# Fitting an antibody to a polar site on a vigilin-like protein

How do you grip a surface that water already suits so well? This site on a vigilin-like protein offered charged side chains, polar loops and a little exposed hydrocarbon, and a binder had to repay the cost of stripping water from each polar group it covered. Every structure and binding effect we will discuss was predicted by computation, not measured.

Here is the target: ENERTKDLIVEQRFHRTIIGQKGEKIKEVRDKFPEVIINFPDPSQKSDIVQLRGPKNEVEKCAKFLQKIIADLIENSFSLSVPIFKQFHKNIIGKGGANIKKVRL

And here is the starting antibody Fv: VH: EVQLQESGTELVKPGASVKISCKASGYVSPNAVNHWVKQRPEQGLEWIGYIDASDGETKYNEKFKVKATLTADQSSSTAYMQLNSLTSEDSAVYFCKREDKDKVNKAYWGQGTTLTVSS VL: DIELTQSPSSLSASLGGKVTITCKASQDLEDDVGWYQHKPGKGPRLLIHYAALLAPGIPSRFRGSGSGRDYSFSISNLEGGDIATYYCLQHFDGITFGGGTKLEIK

A model of the two together, with the target as the first chain:
């Protein structure tokens, strides 16, 4: 019994990008780690948790792979936030959470 | 195992207000989002809004912004929805849904509260 | 506000068959579309979110597809347990349900 469940902290705003259109990007991750089940929370849940389940060593490898992708996304988002803020004045002010999803990276 | 218990069936007069409760029992994460849904046979499902118990954030369907007020009491694991100025259009079954923010796709539904507005 | 037009409103199909339900949005939803199954006396069950991603524990005979404003949902190898009303929903800005599709299986 070597199965492990690991909860990976991933800001919800990055879930779509990791999943990719029609799941194309997450399929690439699943192909690298075919024994790891990757579960994303429903958006209505407002959760920053992504669940990994599978063999302990593969779960840890998959987590590190995803964390590198996430770190790159955070760095790119930070690099763009100042100029993006200037570009999105109306889109950012007074709107709900959906407005952040429109940021182009 | 978490169970959600809604307040019982309500029969009320037009113009009155009602407050429907949704109480979680069992082991519950305090970090939860409570959604409310209205069901009428001819209208299908309508989302009313949510309240995030962790910070009090609310979001409402525009149709319900004046009609409904959502609150939560984190210490009792109970969410509330107050419906004001009741009319026959408010007669429906109202469901609460509690979603755990700390467990992926862990959600619980109440049994539904039937509200009948009649003179 | 975002509107969803779900078609058809009702379907009848045979055991083992396949059905397809469509959902058209008033604006680009960027794949923020889910599909729910609702049976009488029970809360709705999430089947698909992010347009094509199966919820945990949902069998692959349920499928979602589409992009932009046009999304579809199919059920293959229909079983008697699939008798339900199915709803699309958007999770782009708040939540909006489509009008629902009642599925009967003969």
């Amino acid at each position: 019994e070597n199965e492990r469940t690991k909860d990976l902290i991933v800001e919800q705003r990055f879930h779509r990008t990791i999943i990719g259109q029609k799941g194309e990007k997450i399929k690439e991750v699943r192909d690298k780690f075919p024994e790891v089940i990757i579960n994303f929370p429903d958006p209505s849940q407002k959760s920053d948790i992504v669940q990994l389940r599978g063999p302990k060593n593969e779960v840890e490898k998959c987590a590190k792979f995803l964390q590198k992708i996430i770190a790159d996304l955070i760095e790119n988002s930070f690099s763009l936030s100042v100029p993006i803020f200037k570009q999105f004045h109306k889109n950012i002010i007074g709107k709900g959470g959906a407005n952040i999803k429109k940021v182009r990276l | 195992e978490v169970q959600l218990q809604e307040s019982g069936t309500e029969l009320v007069k037009p113009g009155a207000s009602v407050k429907i409760s949704c109480k979680a029992s069992g082991y519950v994460s305090p970090n939860a989002v409570n959604h409310w849904v209205k069901q009428r046979p001819e209208q299908g499902l309508e989302w009313i809004g949510y309240i995030d118990a962790s910070d009090g954030e609310t979001k409402y369907n525009e149709k319900f912004k004046v009609k409904a007020t959502l609150t939560a009491d984190q210490s009792s694991s109970t969410a509330y929805m107050q419906l004001n100025s009741l009319t026959s259009e408010d007669s429906a079954v109202y469901f609460c849904k509690r979603e755990d923010k700390d467990k992926v796709n862990k959600a619980y539904w109440g049994q539904g509260t039937t509200l009948t507005v009649s003179s | 506000d975002i509107e969803l037009t779900q078609s058809p409103s009702s379907l009848s199909a045979s055991l083992g068959g396949k059905v397809t339900i469509t959902c058209k949005a008033s604006q680009d939803l960027e794949d923020d579309v889910g599909w729910y199954q609702h049976k009488p006396g029970k809360g709705p069950r999430l089947l698909i979110h992010y347009a094509a991603l199966l919820a945990p524990g949902i069998p692959s005979r349920f499928r979602g597809s589409g992009s932009g404003r046009d999304y579809s949902f199919s059920i293959s190898n229909l079983e008697g347990g699939d008798i339900a009303t199915y709803y699309c929903l958007q999770h782009f800005d708040g939540i909006t349900f489509g009008g629902g599709t009642k599925l009967e299986i003969k």

Numbering runs sequentially along each chain, with no antibody scheme. Binder residues are marked heavy or light, and the rest belong to the target.

## Step 1: light H91W

We begin in CDR-L3, where light H91 rested against target P43. Carrying light H91W, the binder was predicted to be severely impaired relative to the start. No reliable bound arrangement emerged, perhaps because the indole was too large for the space.

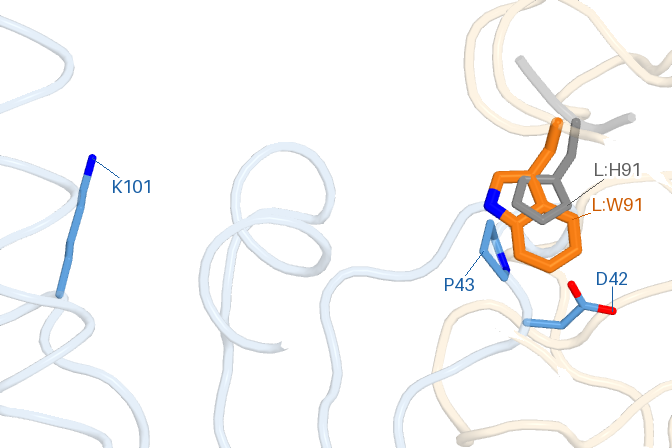
Light H91W is shown with the old side chain in gray, the new one in orange, and target D42, P43 and K101 in blue. Each close-up shows one of several predicted models, with close polar atoms joined by dashes; the text counts only contacts that most of the models share.

## Step 2: light E30D

Light E30, in CDR-L1, hydrogen-bonded to target R16 through its backbone. The prediction flagged light E30D as probably looser than the start. The shorter acid kept that bond, while heavy V104 lost touch with target V50. The local contacts offered no clear explanation.

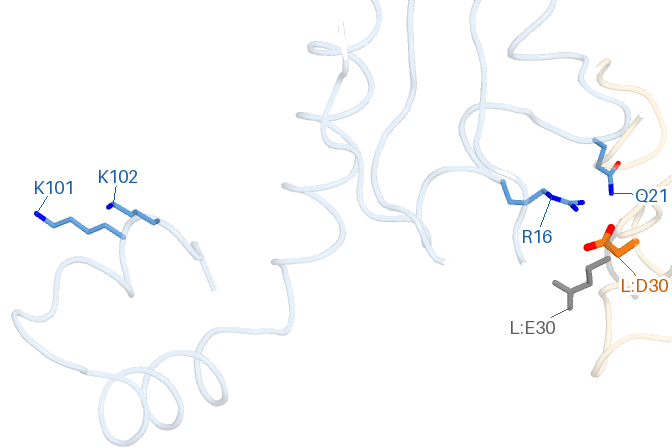
Light E30D appears with target R16, Q21, K101 and K102.

## Step 3: heavy E99M

In CDR-H3, heavy E99 hydrogen-bonded to target S44 and the Q45 backbone, but sat near the like charge of D42. Heavy E99M was evaluated, and the computed call was unfavorable. Methionine touched all three residues without making hydrogen bonds, and light H49 lost its bond to D42. Apparently those bonds outweighed any relief from repulsion.

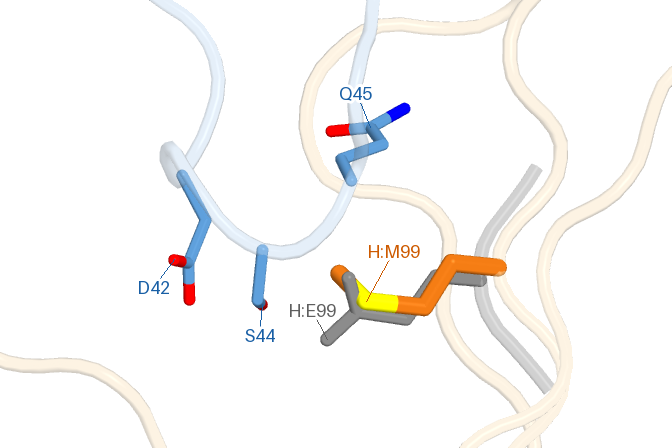
Heavy E99M is drawn with target D42, S44 and Q45.

## Step 4: light H91N

Back to the histidine against target P43. Here's what light H91N did: it raised predicted affinity, and this became the best design so far. Asparagine kept the P43 contact, and the light D31 backbone gained a hydrogen bond to R16. Taken with tryptophan, this suggested a cramped spot suited to a small side chain.

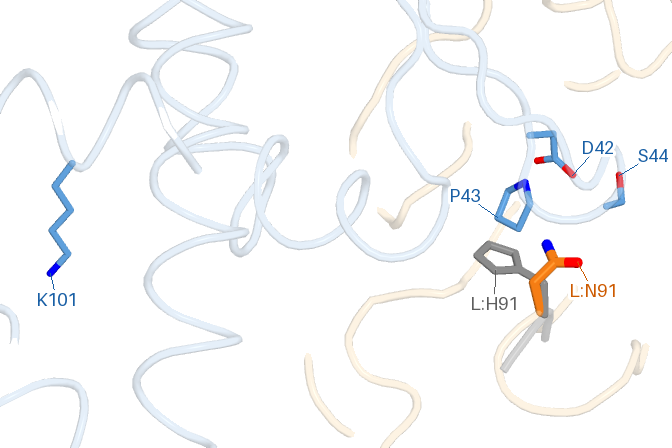
Light H91N appears with target D42, P43, S44 and K101.

## Step 5: heavy V104P

Heavy V104, in CDR-H3, nestled among target N39, P41, I49, V50 and Q51. With heavy V104P, modelled binding was greatly impaired against the best design so far. Proline held no lasting contact, the binder shifted, and light D31 lost a hydrogen bond to the K22 backbone. Proline's ring probably distorted the loop that presented valine to this patch.

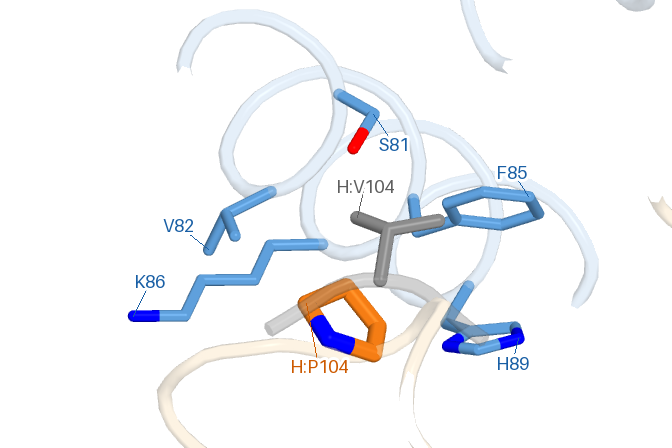
Heavy V104P is shown in an overlay with target S81, V82, F85, K86 and H89.

## Step 6: heavy Y50D

Heavy Y50, in CDR-H2, lay against target K46. Heavy Y50D was flagged as probably indistinguishable in predicted binding, and tyrosine stayed. The aspartate formed a salt bridge with K46, but heavy D52 and E57 lost theirs. The lysine seems simply to have traded partners.

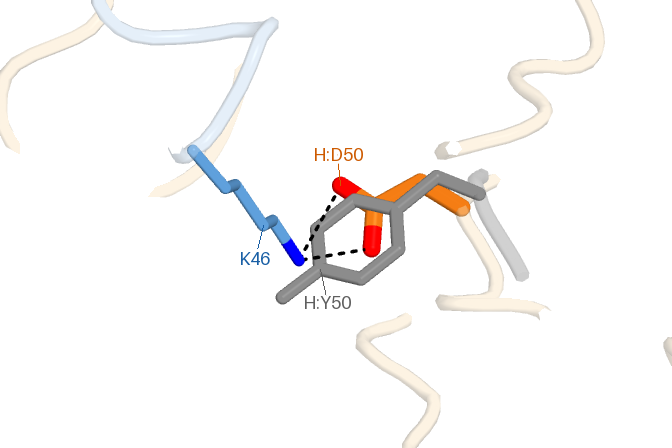
Heavy Y50D is drawn with target K46.

## Step 7: heavy E99L

We return to the glutamate bonded to target S44 and Q45. When heavy E99L was assessed, the prediction was unfavorable. Leucine touched both residues, but its side chain could hydrogen-bond to neither. As with methionine, filling the space appeared to be no substitute for satisfying the loop's polar groups.

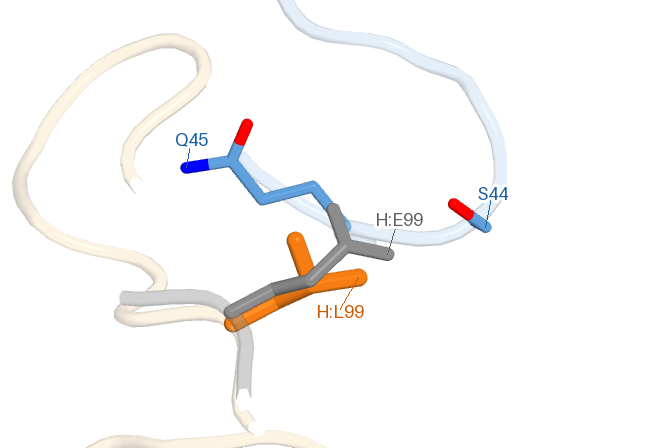
Heavy E99L appears with target S44 and Q45.

## Step 8: light D32P

Light D32, in CDR-L1, formed a salt bridge with target R16. What did light D32P do? It lowered computed affinity. Proline found no stable partner, and although light E30 took over the bridge, light D31 lost its hydrogen bonds to R16 and K22. A replacement charge pair probably could not make up for a disturbed loop.

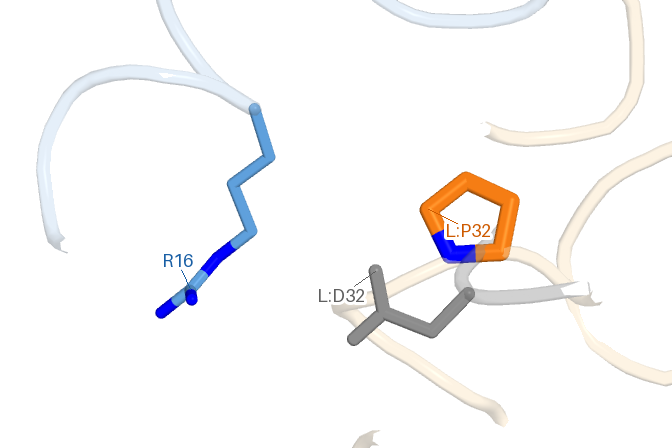
Light D32P is shown with target R16.

## Step 9: heavy Y50W/V104L

Heavy Y50 leaned on target K46, and heavy V104 on the patch around P41 and I49. Carrying heavy Y50W/V104L, the binder was predicted to be weaker than the best design so far. Tryptophan stayed on K46, while leucine gained F40 but gave up I49 and V50. Target R16 also exchanged its bond to light D31 for a bridge to light E30. Leucine may have fitted less well, but either mutation could have been responsible.

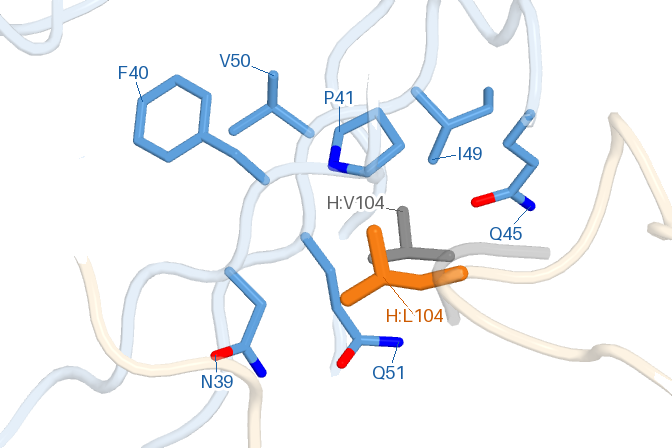
Heavy V104L appears with target N39, F40, P41, Q45, I49, V50 and Q51.

## Step 10: heavy K106R

Heavy K106, in CDR-H3, only grazed target Q45. The prediction flagged heavy K106R as probably no different, and it was not kept. Arginine remained just as peripheral, which may be why. The backbone bonds from light E30 and D31 to R16 disappeared without evident cost.

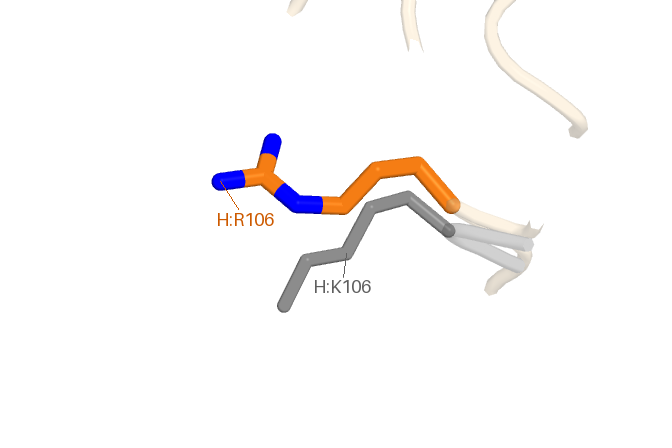
Heavy K106R is shown with no target residue near enough to draw.

## Step 11: heavy D52S

Heavy D52, in CDR-H2, paired its charge with target K46. Heavy D52S was evaluated, and the computed call was strongly unfavorable. The binder could no longer be placed with confidence. Serine is short and neutral, and unlike step 6, no new acid was supplied, so the lysine may have been left poorly compensated.

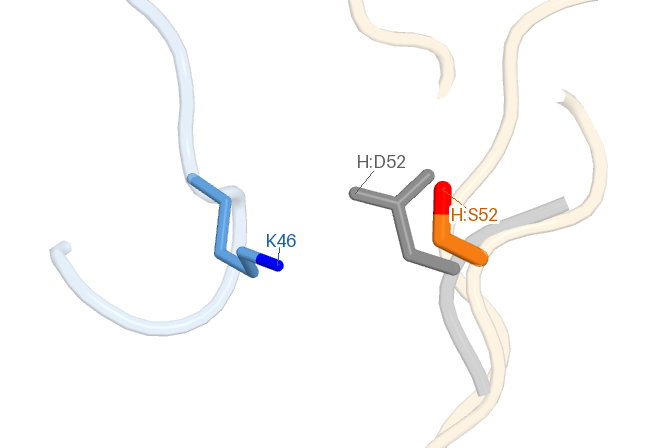
Heavy D52S is shown in an overlay with target K46.

## Step 12: light A52V

Light A52, in CDR-L2, scarcely reached target K22. Here's what light A52V did: it raised expected affinity, and it joined light H91N in the best design so far. Valine now packed against K22. Remember that lysine carries a long hydrocarbon stem beneath its charge, which plausibly gave the added methyl groups a surface to cover.

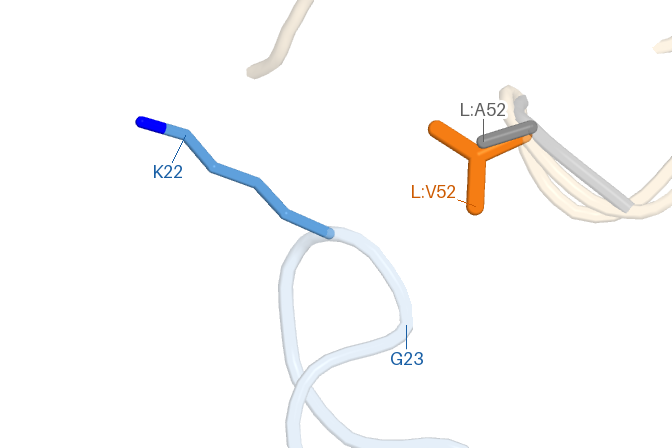
Light A52V appears in an overlay with target K22 and G23.

## Step 13: light D31N/Y50T

Light D31 hydrogen-bonded to the target K22 backbone, while light Y50, in CDR-L2, spanned I19 and P43. With light D31N/Y50T, predicted binding was badly impaired. Asparagine moved to Q21, and threonine reached only I19. New contacts formed elsewhere, including a bridge from heavy K97 to D42, but light H49 lost its bond to D42 and heavy H35 its packing on S44. Losing the ring, the charge or both may have unsettled the interface.

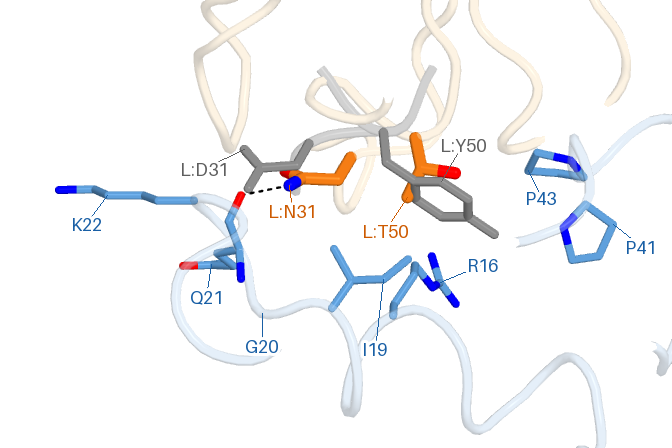
Light D31N/Y50T is drawn with target R16, I19, G20, Q21, K22, P41 and P43.

## Step 14: heavy K97G/K103L

In CDR-H3, heavy K97 brushed target S44, and heavy K103 bonded to Q45 through its backbone. Heavy K97G/K103L was flagged as probably far looser in modelled binding. There was no trustworthy complex to inspect. One or both lysines may have supported the loop's shape, but their effects could not be separated.

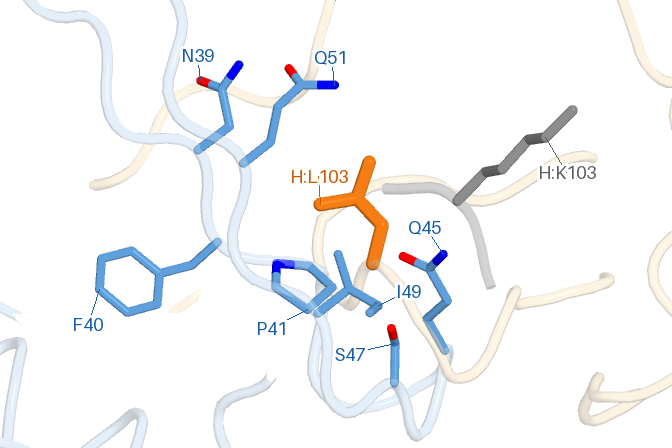
Heavy K103L appears in an overlay with target N39, F40, P41, Q45, S47, I49 and Q51.

## Step 15: heavy V33S/D100A

Heavy V33, in CDR-H1, lay against target K46, and the backbone of heavy D100, in CDR-H3, bonded to Q45. Heavy V33S/D100A was assessed, and the prediction was strongly unfavorable. Alanine kept the backbone bond, but serine left K46, heavy D52 lost its salt bridge, and heavy H35 let go of S44. The pocket around the lysine probably loosened, though neither mutation was tested alone.

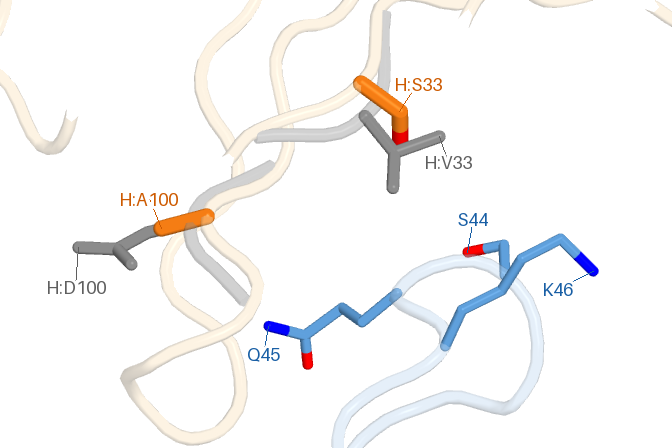
Heavy V33S/D100A is shown with target S44, Q45 and K46.

## Step 16: heavy N105G/light D31E

By now heavy N105, in CDR-H3, only skimmed target Q45, while light D31 held the K22 backbone. What did heavy N105G/light D31E do? It raised predicted affinity, and both mutations were carried forward. Glycine made a backbone hydrogen bond to Q45, and heavy V104 gained F40. Glutamate kept the K22 bond, packed against Q21 and K22, and bridged to R16, though light S67 lost touch with K22. The acid's longer reach, glycine's flexibility or both could have helped.

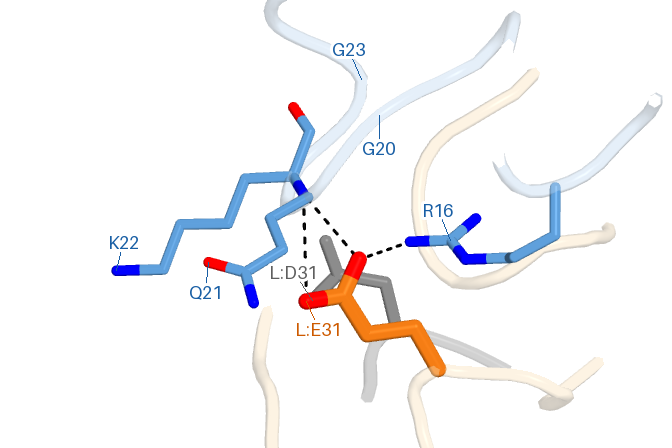
Light D31E appears with target R16, G20, Q21, K22 and G23.

## Step 17: heavy H35L/D100Q

Heavy H35, in CDR-H1, touched target S44 and hydrogen-bonded to its backbone, while the heavy D100 backbone held Q45. Carrying heavy H35L/D100Q, the binder was predicted to be far weaker than the best design so far. No dependable complex emerged. Leucine's side chain could not have replaced histidine's hydrogen bond, a plausible cause, but the lost aspartate may have mattered both here and in step 15.

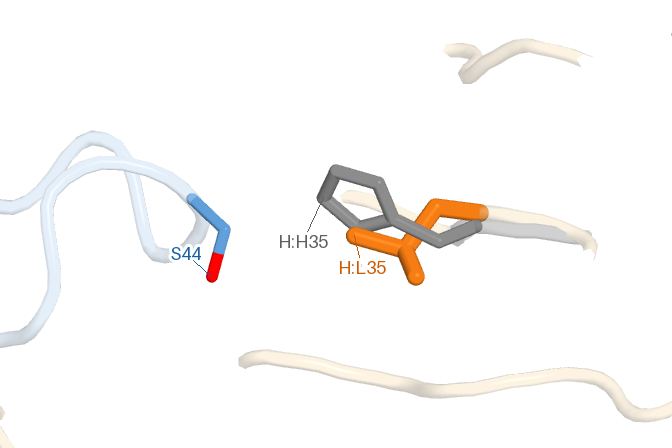
Heavy H35L is shown in an overlay with target S44.

## Step 18: light P56L

Light P56, in CDR-L2, rested on target N39. The prediction flagged light P56L as probably equivalent, and proline stayed. Leucine kept the N39 contact, while heavy V104 lost F40. Either nonpolar side chain seemed adequate here.

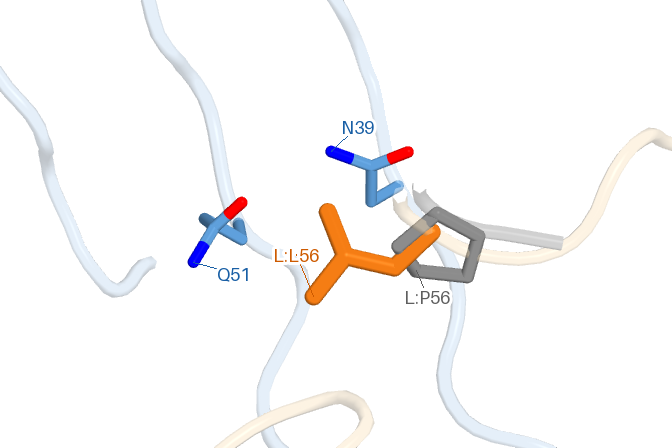
Light P56L is drawn with target N39 and Q51.

## What this target asks of a binder

The best design overall came from step 16. It carried heavy N105G and light D31E/A52V/H91N, and was predicted to bind far better than the start, with a confidently modelled interface.

Here is its sequence: VH: EVQLQESGTELVKPGASVKISCKASGYVSPNAVNHWVKQRPEQGLEWIGYIDASDGETKYNEKFKVKATLTADQSSSTAYMQLNSLTSEDSAVYFCKREDKDKVGKAYWGQGTTLTVSS VL: DIELTQSPSSLSASLGGKVTITCKASQDLEEDVGWYQHKPGKGPRLLIHYAVLLAPGIPSRFRGSGSGRDYSFSISNLEGGDIATYYCLQNFDGITFGGGTKLEIK

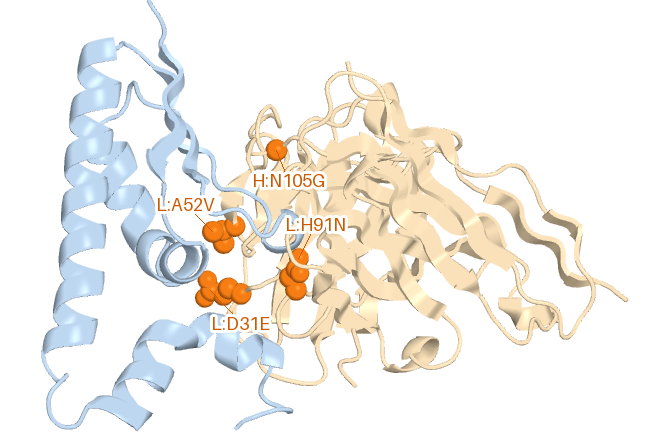
The whole final complex shows the target in pale blue, the binder in pale orange, and the side chains that differ from the start as orange spheres.

So what should you take home? Along the target loop from D42 to S47, the predictions favor hydrogen bonds, from light H49, heavy H35, heavy E99 and the CDR-H3 backbone. They favor surrounding target K46 with acids at heavy D52 and E57, alongside packing from heavy V33, and placing a compact valine at heavy 104 on the patch around P41 and I49.

On the light chain, they favor a small asparagine at 91 against target P43 and a valine at 52 against target K22. The favored design also keeps the light Y50 ring across I19 and P43, and has light E31 reaching R16, a mutation tested only together with heavy N105G.

The predictions argue against bulk at light 91, proline at heavy 104 or light 32, hydrophobic replacements for heavy E99, and removing the charge of heavy D52. They also suggest that a new salt bridge offers little when it merely displaces an existing one.